The target was a DUF4430 domain-containing protein from Candidatus Magasanikbacteria.

Target sequence: MRIYKLTALLLALPILGLGCSSSQKVTTNVYTVNIQTSEEQTTTRIVSLPEEEITMNDLLDAVGIQTKEITQGEHVIITSFDGVIATKSKAWHLYLNNYPATLTNLAHMPVRASDIIEWKYESN

Starting minibinder sequence: QKEKRRRRRRAAFTITIKTKKGTIEIYIRPPGDLDPDNPEEDLEELENYVKDAIEHLIKNFPLSDAEIKKIEKAFKELEEIFKELIKKSQ

Modelled complex:
Amino acid sequence: MRIYKLTALLLALPILGLGCSSSQKVTTNVYTVNIQTSEEQTTTRIVSLPEEEITMNDLLDAVGIQTKEITQGEHVIITSFDGVIATKSKAWHLYLNNYPATLTNLAHMPVRASDIIEWKYESN
Amino acid sequence: QKEKRRRRRRAAFTITIKTKKGTIEIYIRPPGDLDPDNPEEDLEELENYVKDAIEHLIKNFPLSDAEIKKIEKAFKELEEIFKELIKKSQ
């Protein structure tokens, strides 16, 4: 009863043989962003998009994440991620395909649906 | 009477699923150019989008039969909301 207001538990359709008689399925690409604000708090945001490759900024916009950043030389420092402000003791770090990623201009950082994308708010 | 009303609205629906391993939020964006003359096409796109997201979800999270049934119910409710949005865009 709390579902009709745009927040709902997702019901899985039977994956085997959905009975939809679509003339042609539109190809979409599912992007996943894992967000860890603490060792015990993880949120996964999922969005399906028509593009096979987008920028990190495009992806974050698509899943409703706003960032604030400053540029220092060739590096970008995230000062706020989804309203959570970086502090002296904790900062936002990006991991791509299980490796730490160097933060550069997010508007030019390519990402693909096959990428494992994790943003972690963790101790420096 | 403004043609700018035909532009895509940046509307996103969120389905939130709480699992034993964490919280999943699925962002569903209606087609960028809703076509009030072709609502069945808009609904097909929504259905495909949700189906693809569900397949990805099952790949990454083990879901119980009860969680799957709840997801099916939420999807049906979302379809009704989307149908209302198409009618209001006419």
């Amino acid at each position: 009863m709390r579902i009709y207001k745009l927040t709902a538990l997702l019901l899985a359709l039977p994956i085997l043989g959905l009975g939809c008689s679509s003339s042609q399925k539109v190809t979409t690409n599912v992007y996943t962003v894992n967000i860890q604000t603490s060792e015990e708090q993880t949120t996964t945001r999922i969005v399906s998009l028509p593009e096979e490759e987008i920028t990190m900024n495009d992806l974050l916009d698509a899943v409703g994440i706003q960032t604030k950043e400053i540029t220092q030389g060739e590096h970008v420092i995230i000062t706020s991620f989804d309203g959570v402000i970086a502090t002296k003791s904790k900062a936002w770090h990006l991991y791509l395909n299980n490796y730490p990623a160097t933060l550069t201009n997010l508007a030019h950082m390519p990402v693909r649906a096959s990428d494992i994308i994790e943003w972690k708010y963790e101790s420096n | 009477q403004k043609e700018k009303r035909r532009r895509r609205r940046r509307a996103a629906f969120t389905i939130t699923i709480k699992t034993k391993k964490g919280t999943i939020e699925i962002y569903i964006r209606p087609p960028g150019d809703l076509d009030p003359d072709n609502p069945e096409e808009d609904l097909e796109e929504l259905e495909n989008y949700v189906k693809d997201a569900i397949e990805h979800l099952i790949k990454n999270f083990p879901l119980s039969d009860a969680e799957i049934k709840k997801i099916e119910k939420a999807f049906k409710e979302l379809e009704e909301i989307f149908k209302e949005l198409i009618k209001k865009s006419q």

All structures and binding effects here were computed rather than measured, and may be mistaken.

In step 1, the predicted effect of E72D was to leave target engagement comparable to that of the starting design, which remained the parent sequence. The mutation shortened an acidic side chain in the binder's second helix. Although the pose moved, neither glutamate nor aspartate made a lasting contact with the target.

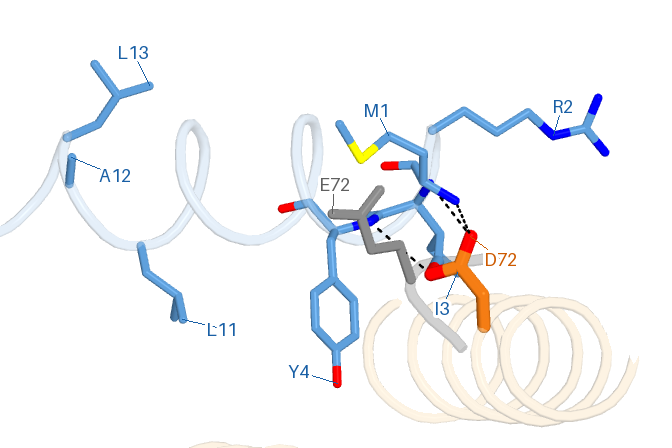
E72D is shown with target residues including L11, A12 and L13, with the old side chain in gray, the new one in orange and the target in blue. Each close-up shows one of several predicted models, with close polar atoms joined by dashes; the text follows the consensus of the predictions, so the two can differ.

With F61M+E72K+F75Y in step 2, the modelled complex held about as well as before, and the parent sequence stayed. Binder F61, in a loop, had rested against target T44, and methionine lost that contact. Positions 72 and 75 had no stable target contact before or after. Both the lost packing and the charge reversal appeared tolerable in this combination.

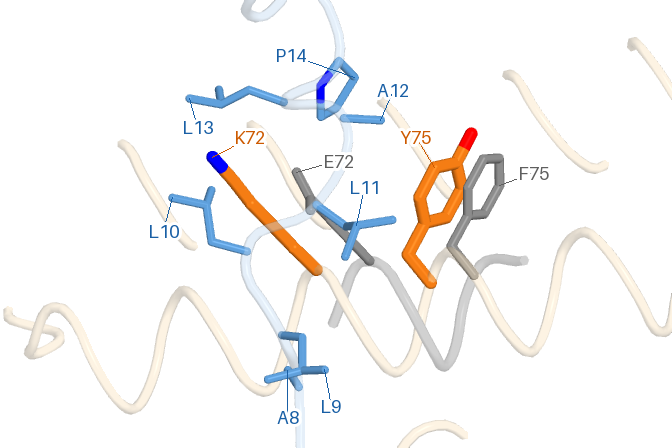
E72K and F75Y are shown with target residues A8 to P14.

Step 3 compared I54V with the parent sequence: predicted binding was equivalent, and the mutation was not kept. Removing one carbon from this first-helix side chain left it without a steady target contact, as before. The pose shifted and brought binder I58 and I68 against target L6, but the added hydrophobic packing gave no clear advantage.

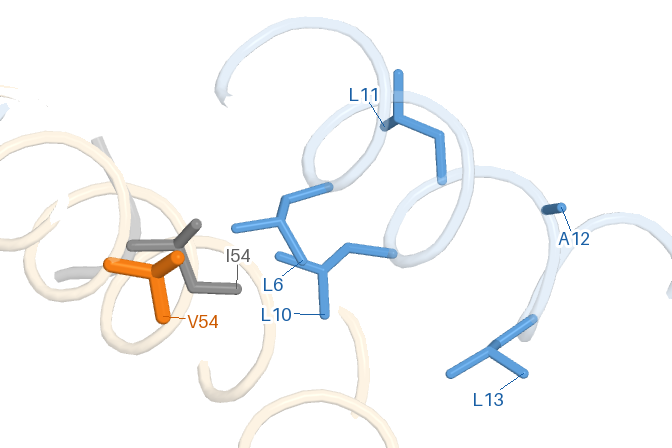
I54V is shown with target L6 and L10 to L13.

Relative to the parent sequence, R29G in step 4 seemed to disfavor complex formation in the model, and it was dropped. Binder R29, in the loop after the second strand, had hydrogen-bonded to the backbone of target D61 and A62 and packed against A62. The glycine variant could not be placed on the target with confidence. Glycine removes the side chain and loosens the backbone, and either change could have been responsible.

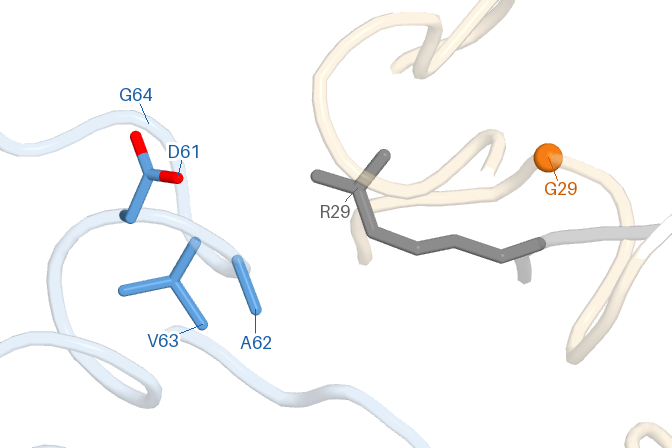
R29G is shown with target D61, A62, V63 and G64.

In step 5, N48Q improved predicted target engagement and gave a new parent sequence. The asparagine, in the binder's first helix, had only grazed target V26. Glutamine carries the same amide on a longer arm, and in a shifted pose it brushed target K25, V26 and T28. The extra reach may have helped, though such faint contacts did not fully explain the gain.

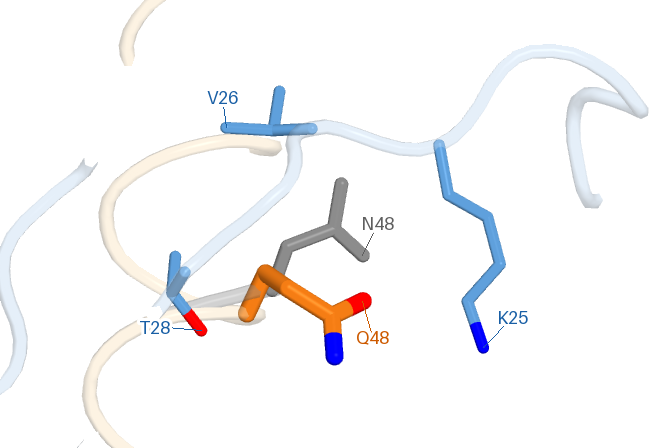
N48Q is shown with target K25, V26 and T28.

Owing to R9Q+L63G+I68K in step 6, the predicted complex weakened greatly and had no reliable pose, so the set was discarded. Binder I68, in the second helix, had packed against target K5, and a lysine there could have put two positive charges together. Loop residues R9 and L63 had made no steady target contact, but replacing leucine with glycine might have unsettled the binder's fold. These possibilities could not be separated.

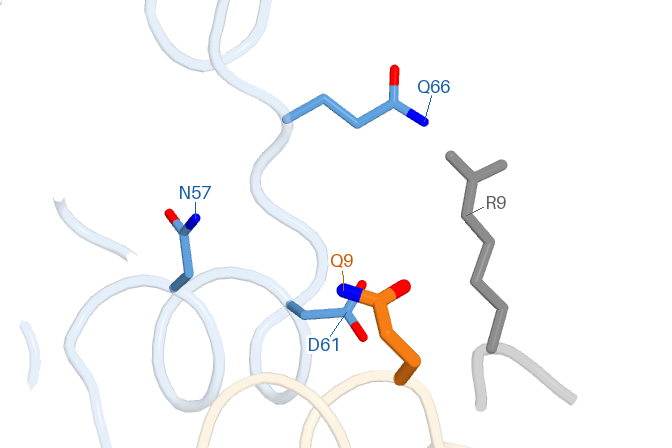
R9Q is shown with target N57, D61 and Q66, with the variant overlaid on the earlier pose.

Step 7 set E55I+F61H against the parent sequence: computed binding was about equal, and neither mutation was retained. Histidine packed against target T44 as phenylalanine had, suggesting that a more polar ring could serve there. Position 55, in the first helix, stayed out of steady contact. Binder R29 also lost its packing and hydrogen bond with target A62, at no evident net cost.

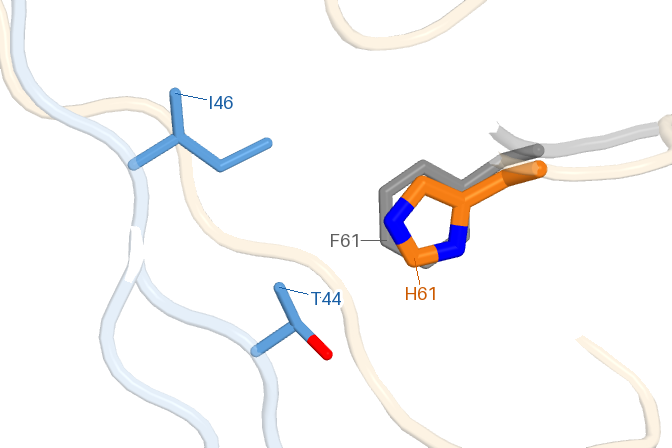
F61H is shown with target T44 and I46.

In step 8, E47G+Q48H+F61M appeared to disfavor the modelled complex, and the parent sequence stood. Binder H48 packed against target V26, and M61 kept the contact with target T44. Elsewhere, binder R29 lost its hydrogen bonds to target D61 and A62, and binder Y49 lost its backbone hydrogen bond to target S48. Position 47 had no steady contact, but glycine tends to destabilize helices and may have contributed to the displacement.

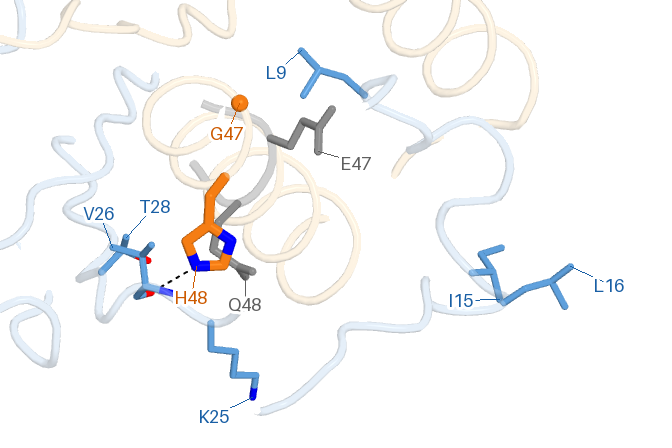
Q48H and E47G are shown with target residues including I15, K25, V26 and T28.

The effect of K21V+E44R+H56N in step 9 was reduced predicted engagement, so the set was rejected. Binder H56, in the first helix, had packed against target V30 and hydrogen-bonded to target T32. The shorter asparagine kept only the packing, and binder Y49 lost contacts with target T28 and S48. Binder position 21 still grazed target T42, and position 44 made no lasting contact. The missing bond to T32 was a plausible cause, though it was not tested alone.

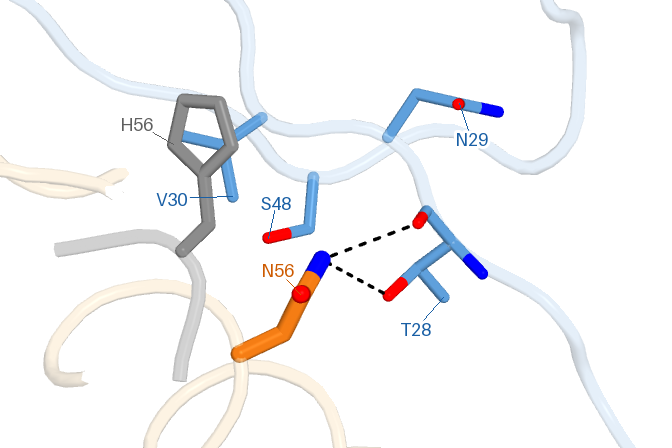
H56N is shown with target T28, N29, V30 and S48, with the old binder overlaid on the new pose.

With R5H+Y27V+Y49N in step 10, the complex was predicted to hold much as before, and the parent sequence was unchanged. Binder Y27, in the second strand, had packed against target R45, V47 and V63 and hydrogen-bonded to R45 and the V63 backbone. Valine kept the packing on V47 and V63 and the backbone pairing with target I46, perhaps the more important parts. Binder E25 gained packing on target R45, N49 retained only packing on target S48, and position 5 stayed out of contact.

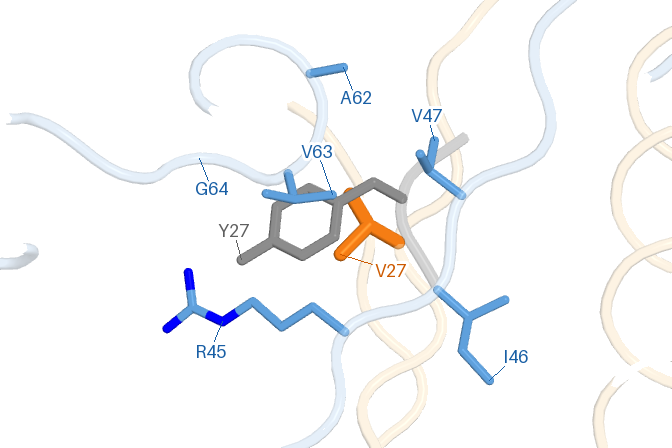
Y27V is shown with target R45 to V47 and A62 to G64.

Step 11 compared K21W+E79Y with the parent sequence: modelled binding was equivalent, and the pair was set aside. Tryptophan, like lysine, only skimmed target T42, while the new second-helix tyrosine packed against target L13. Binder Q48 and Y49 gained contacts, but binder Y27 lost its hydrogen bond to target R45, and binder R29 lost those to target D61 and A62. The gains and losses may have cancelled.

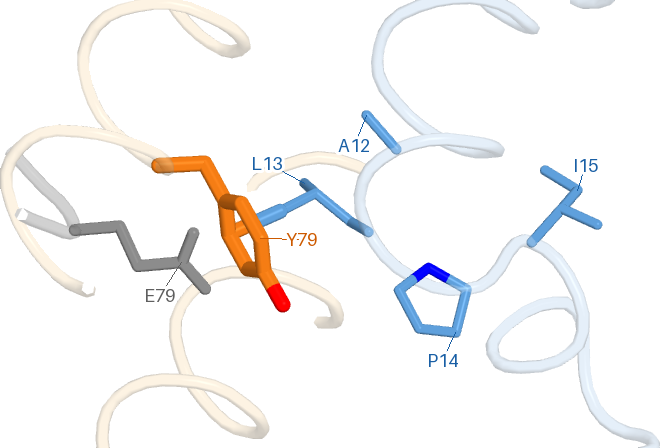
E79Y is shown with target A12, L13, P14 and I15.

Relative to the parent sequence, R29Y+I54V+I71L in step 12 seemed to favor the predicted complex, and all three were carried forward. Tyrosine gave up the hydrogen bond to target D61, kept both contacts with target A62 and added packing on target V47. An aromatic ring suits such nonpolar neighbors. Binder V54 and L71 had no steady target contact, and I54V alone had been neutral earlier, so R29Y was the likeliest contributor, although it was not isolated.

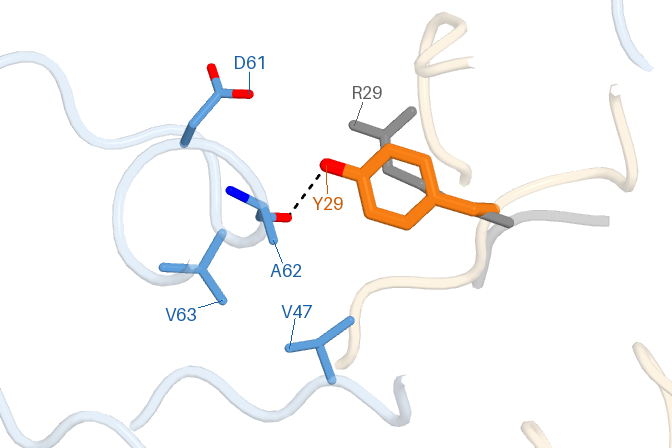
R29Y is shown with target V47, D61, A62 and V63, with the old binder overlaid on the new pose.

In step 13, E25I+L57N lowered predicted engagement and was not adopted. At binder position 25, in the second strand, isoleucine preserved the backbone pairing with target T44 and I46 and the packing on T43, but lost the salt bridge and packing with target R45. Binder N57 still touched target I46, now setting a polar amide against a hydrophobic side chain. Either change could have hurt. The first helix also lost contacts with target V26, T28 and S48, while binder F75 gained one with target L6.

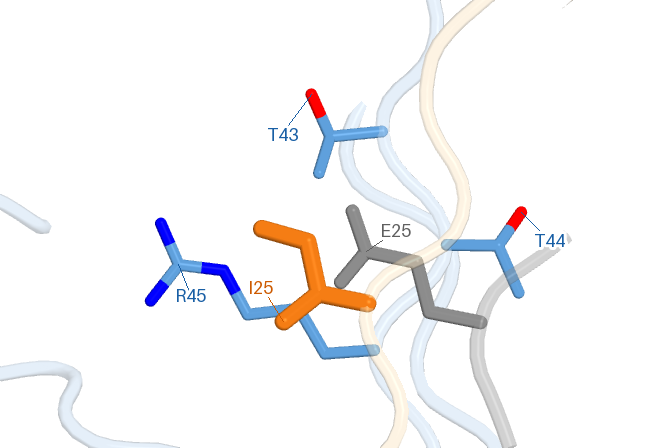
E25I is shown with target T43, T44 and R45.

Owing to R7K+I24S+E47T in step 14, the computed complex weakened sharply, leaving no dependable pose, and the parent sequence stayed. Binder R7 and E47 had lacked steady contacts, and I24 had only brushed target T44 and I46, so direct contacts explained little. Serine, being small and polar, may have undermined the strand that paired with the target, and threonine is a poorer helix former than glutamate.

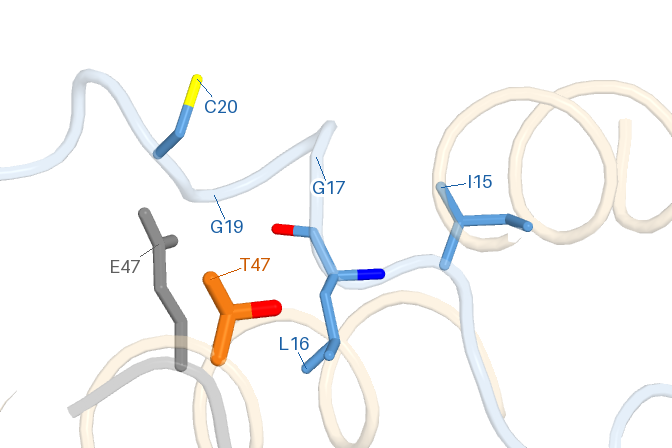
E47T is shown with target I15, L16, G17, G19 and C20, with the variant overlaid on the earlier pose.

Step 15 set K88A against the parent sequence: predicted binding was equivalent, and lysine was retained. This position lay near the end of the binder's second helix and made no lasting target contact in either form, consistent with its charge mattering little.

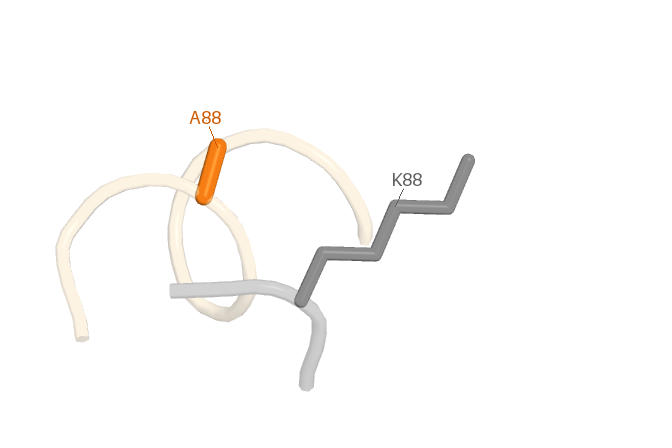
K88A is shown with the old binder overlaid on the new pose and no target residue close enough to draw.

In step 16, D52R+K83M+L85Y seemed to disfavor complex formation in the model, and the set was dropped. Binder D52, in the first helix, had hydrogen-bonded to target T28. Arginine also did so and added a bond to that residue's backbone, while binder positions 83 and 85 remained out of steady contact. The contacts therefore did not explain the decline. Arginine's bulk or a disturbance of the second helix might have outweighed the extra bond.

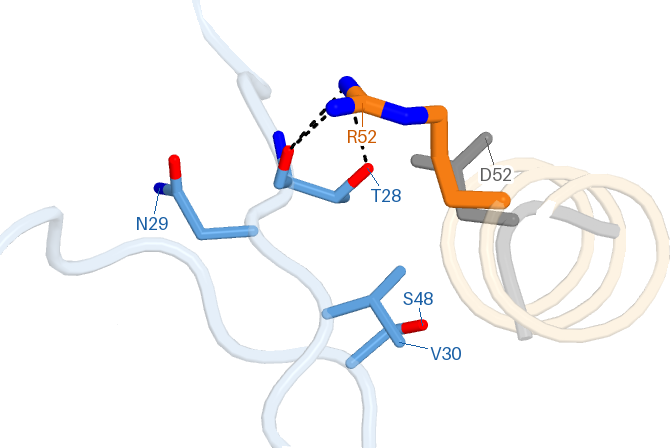
D52R is shown with target T28, N29, V30 and S48, with the old binder overlaid on the new pose.

The effect of D52A+A53V in step 17 was improved predicted engagement, and this variant became the parent sequence. Alanine gave up the hydrogen bond to target T28 and lightly touched target T28, V30 and S48. Valine grazed V30 and S48, much as the old A53 had, and binder Y49 lost its backbone bond to S48. Small nonpolar side chains may have suited this face by avoiding the cost of stripping water from a charge, but neither mutation could be credited alone.

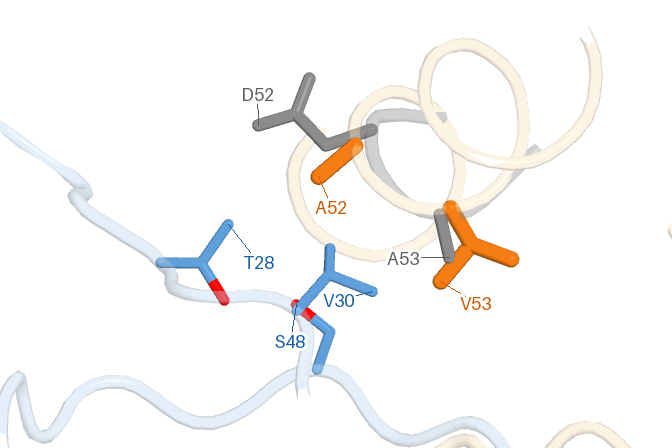
D52A and A53V are shown with target T28, V30 and S48, with the old binder overlaid on the new pose.

With I26L+H56Q in step 18, the predicted complex weakened markedly, and the pair was rejected. Binder Q56 still packed against target V30 but lost histidine's packing on target I46 and its hydrogen bond to target T32. Binder E45 and Y49 also lost their packing on target V26 and T28. The missing T32 bond echoed step 9 and pointed toward histidine. However, binder L26, which grazed target I46 just as isoleucine had, could have altered the strand's packing.

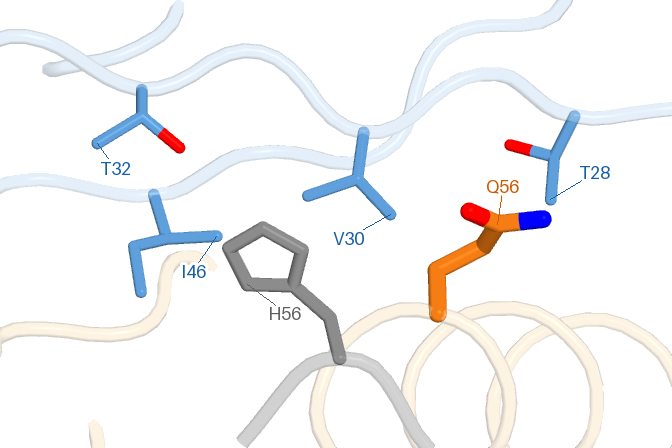
H56Q is shown with target T28, V30, T32 and I46.

The best design overall came from step 17 and carried R29Y+N48Q+D52A+A53V+I54V+I71L. It was predicted to bind far better than the starting design, with a confidently modelled interface.

Final sequence: QKEKRRRRRRAAFTITIKTKKGTIEIYIYPPGDLDPDNPEEDLEELEQYVKAVVEHLIKNFPLSDAEIKKLEKAFKELEEIFKELIKKSQ

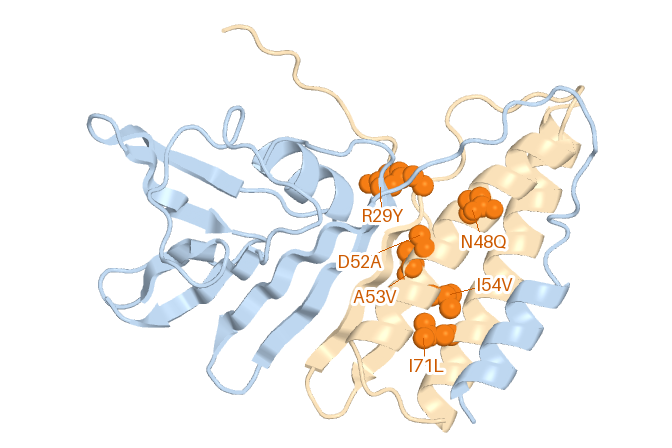
The whole final complex is shown with the target in pale blue, the binder in pale orange and the side chains that differ from the start as orange spheres.

Taken together, the predictions favored a binder whose strand paired, through T23, E25 and Y27, with the backbone of target T42, T44 and I46. Along that strand they supported an acidic residue at position 25 facing target R45, and a hydrophobic one at 27 against target V47 and V63. Tyrosine at binder position 29 suited target V47 and A62.

On the binder's first helix, the predictions favored glutamine at 48 near target V26, small nonpolar residues at 52 and 53, and histidine at 56 reaching target V30, T32 and I46. In the final model, binder V54, I58 and I68 covered target L6, and binder F61 lay against target T44 and I46, though position 61 tolerated substitution.

The predictions argued against glycine at binder position 29. Less certainly, because these mutations came in groups, they argued against amides at 56, arginine at 52, glycine or threonine at 47, glycine at 63, and polar or charged replacements for I24, L57 and I68. An extra hydrogen bond or contact was not, by itself, a reliable sign of better predicted binding.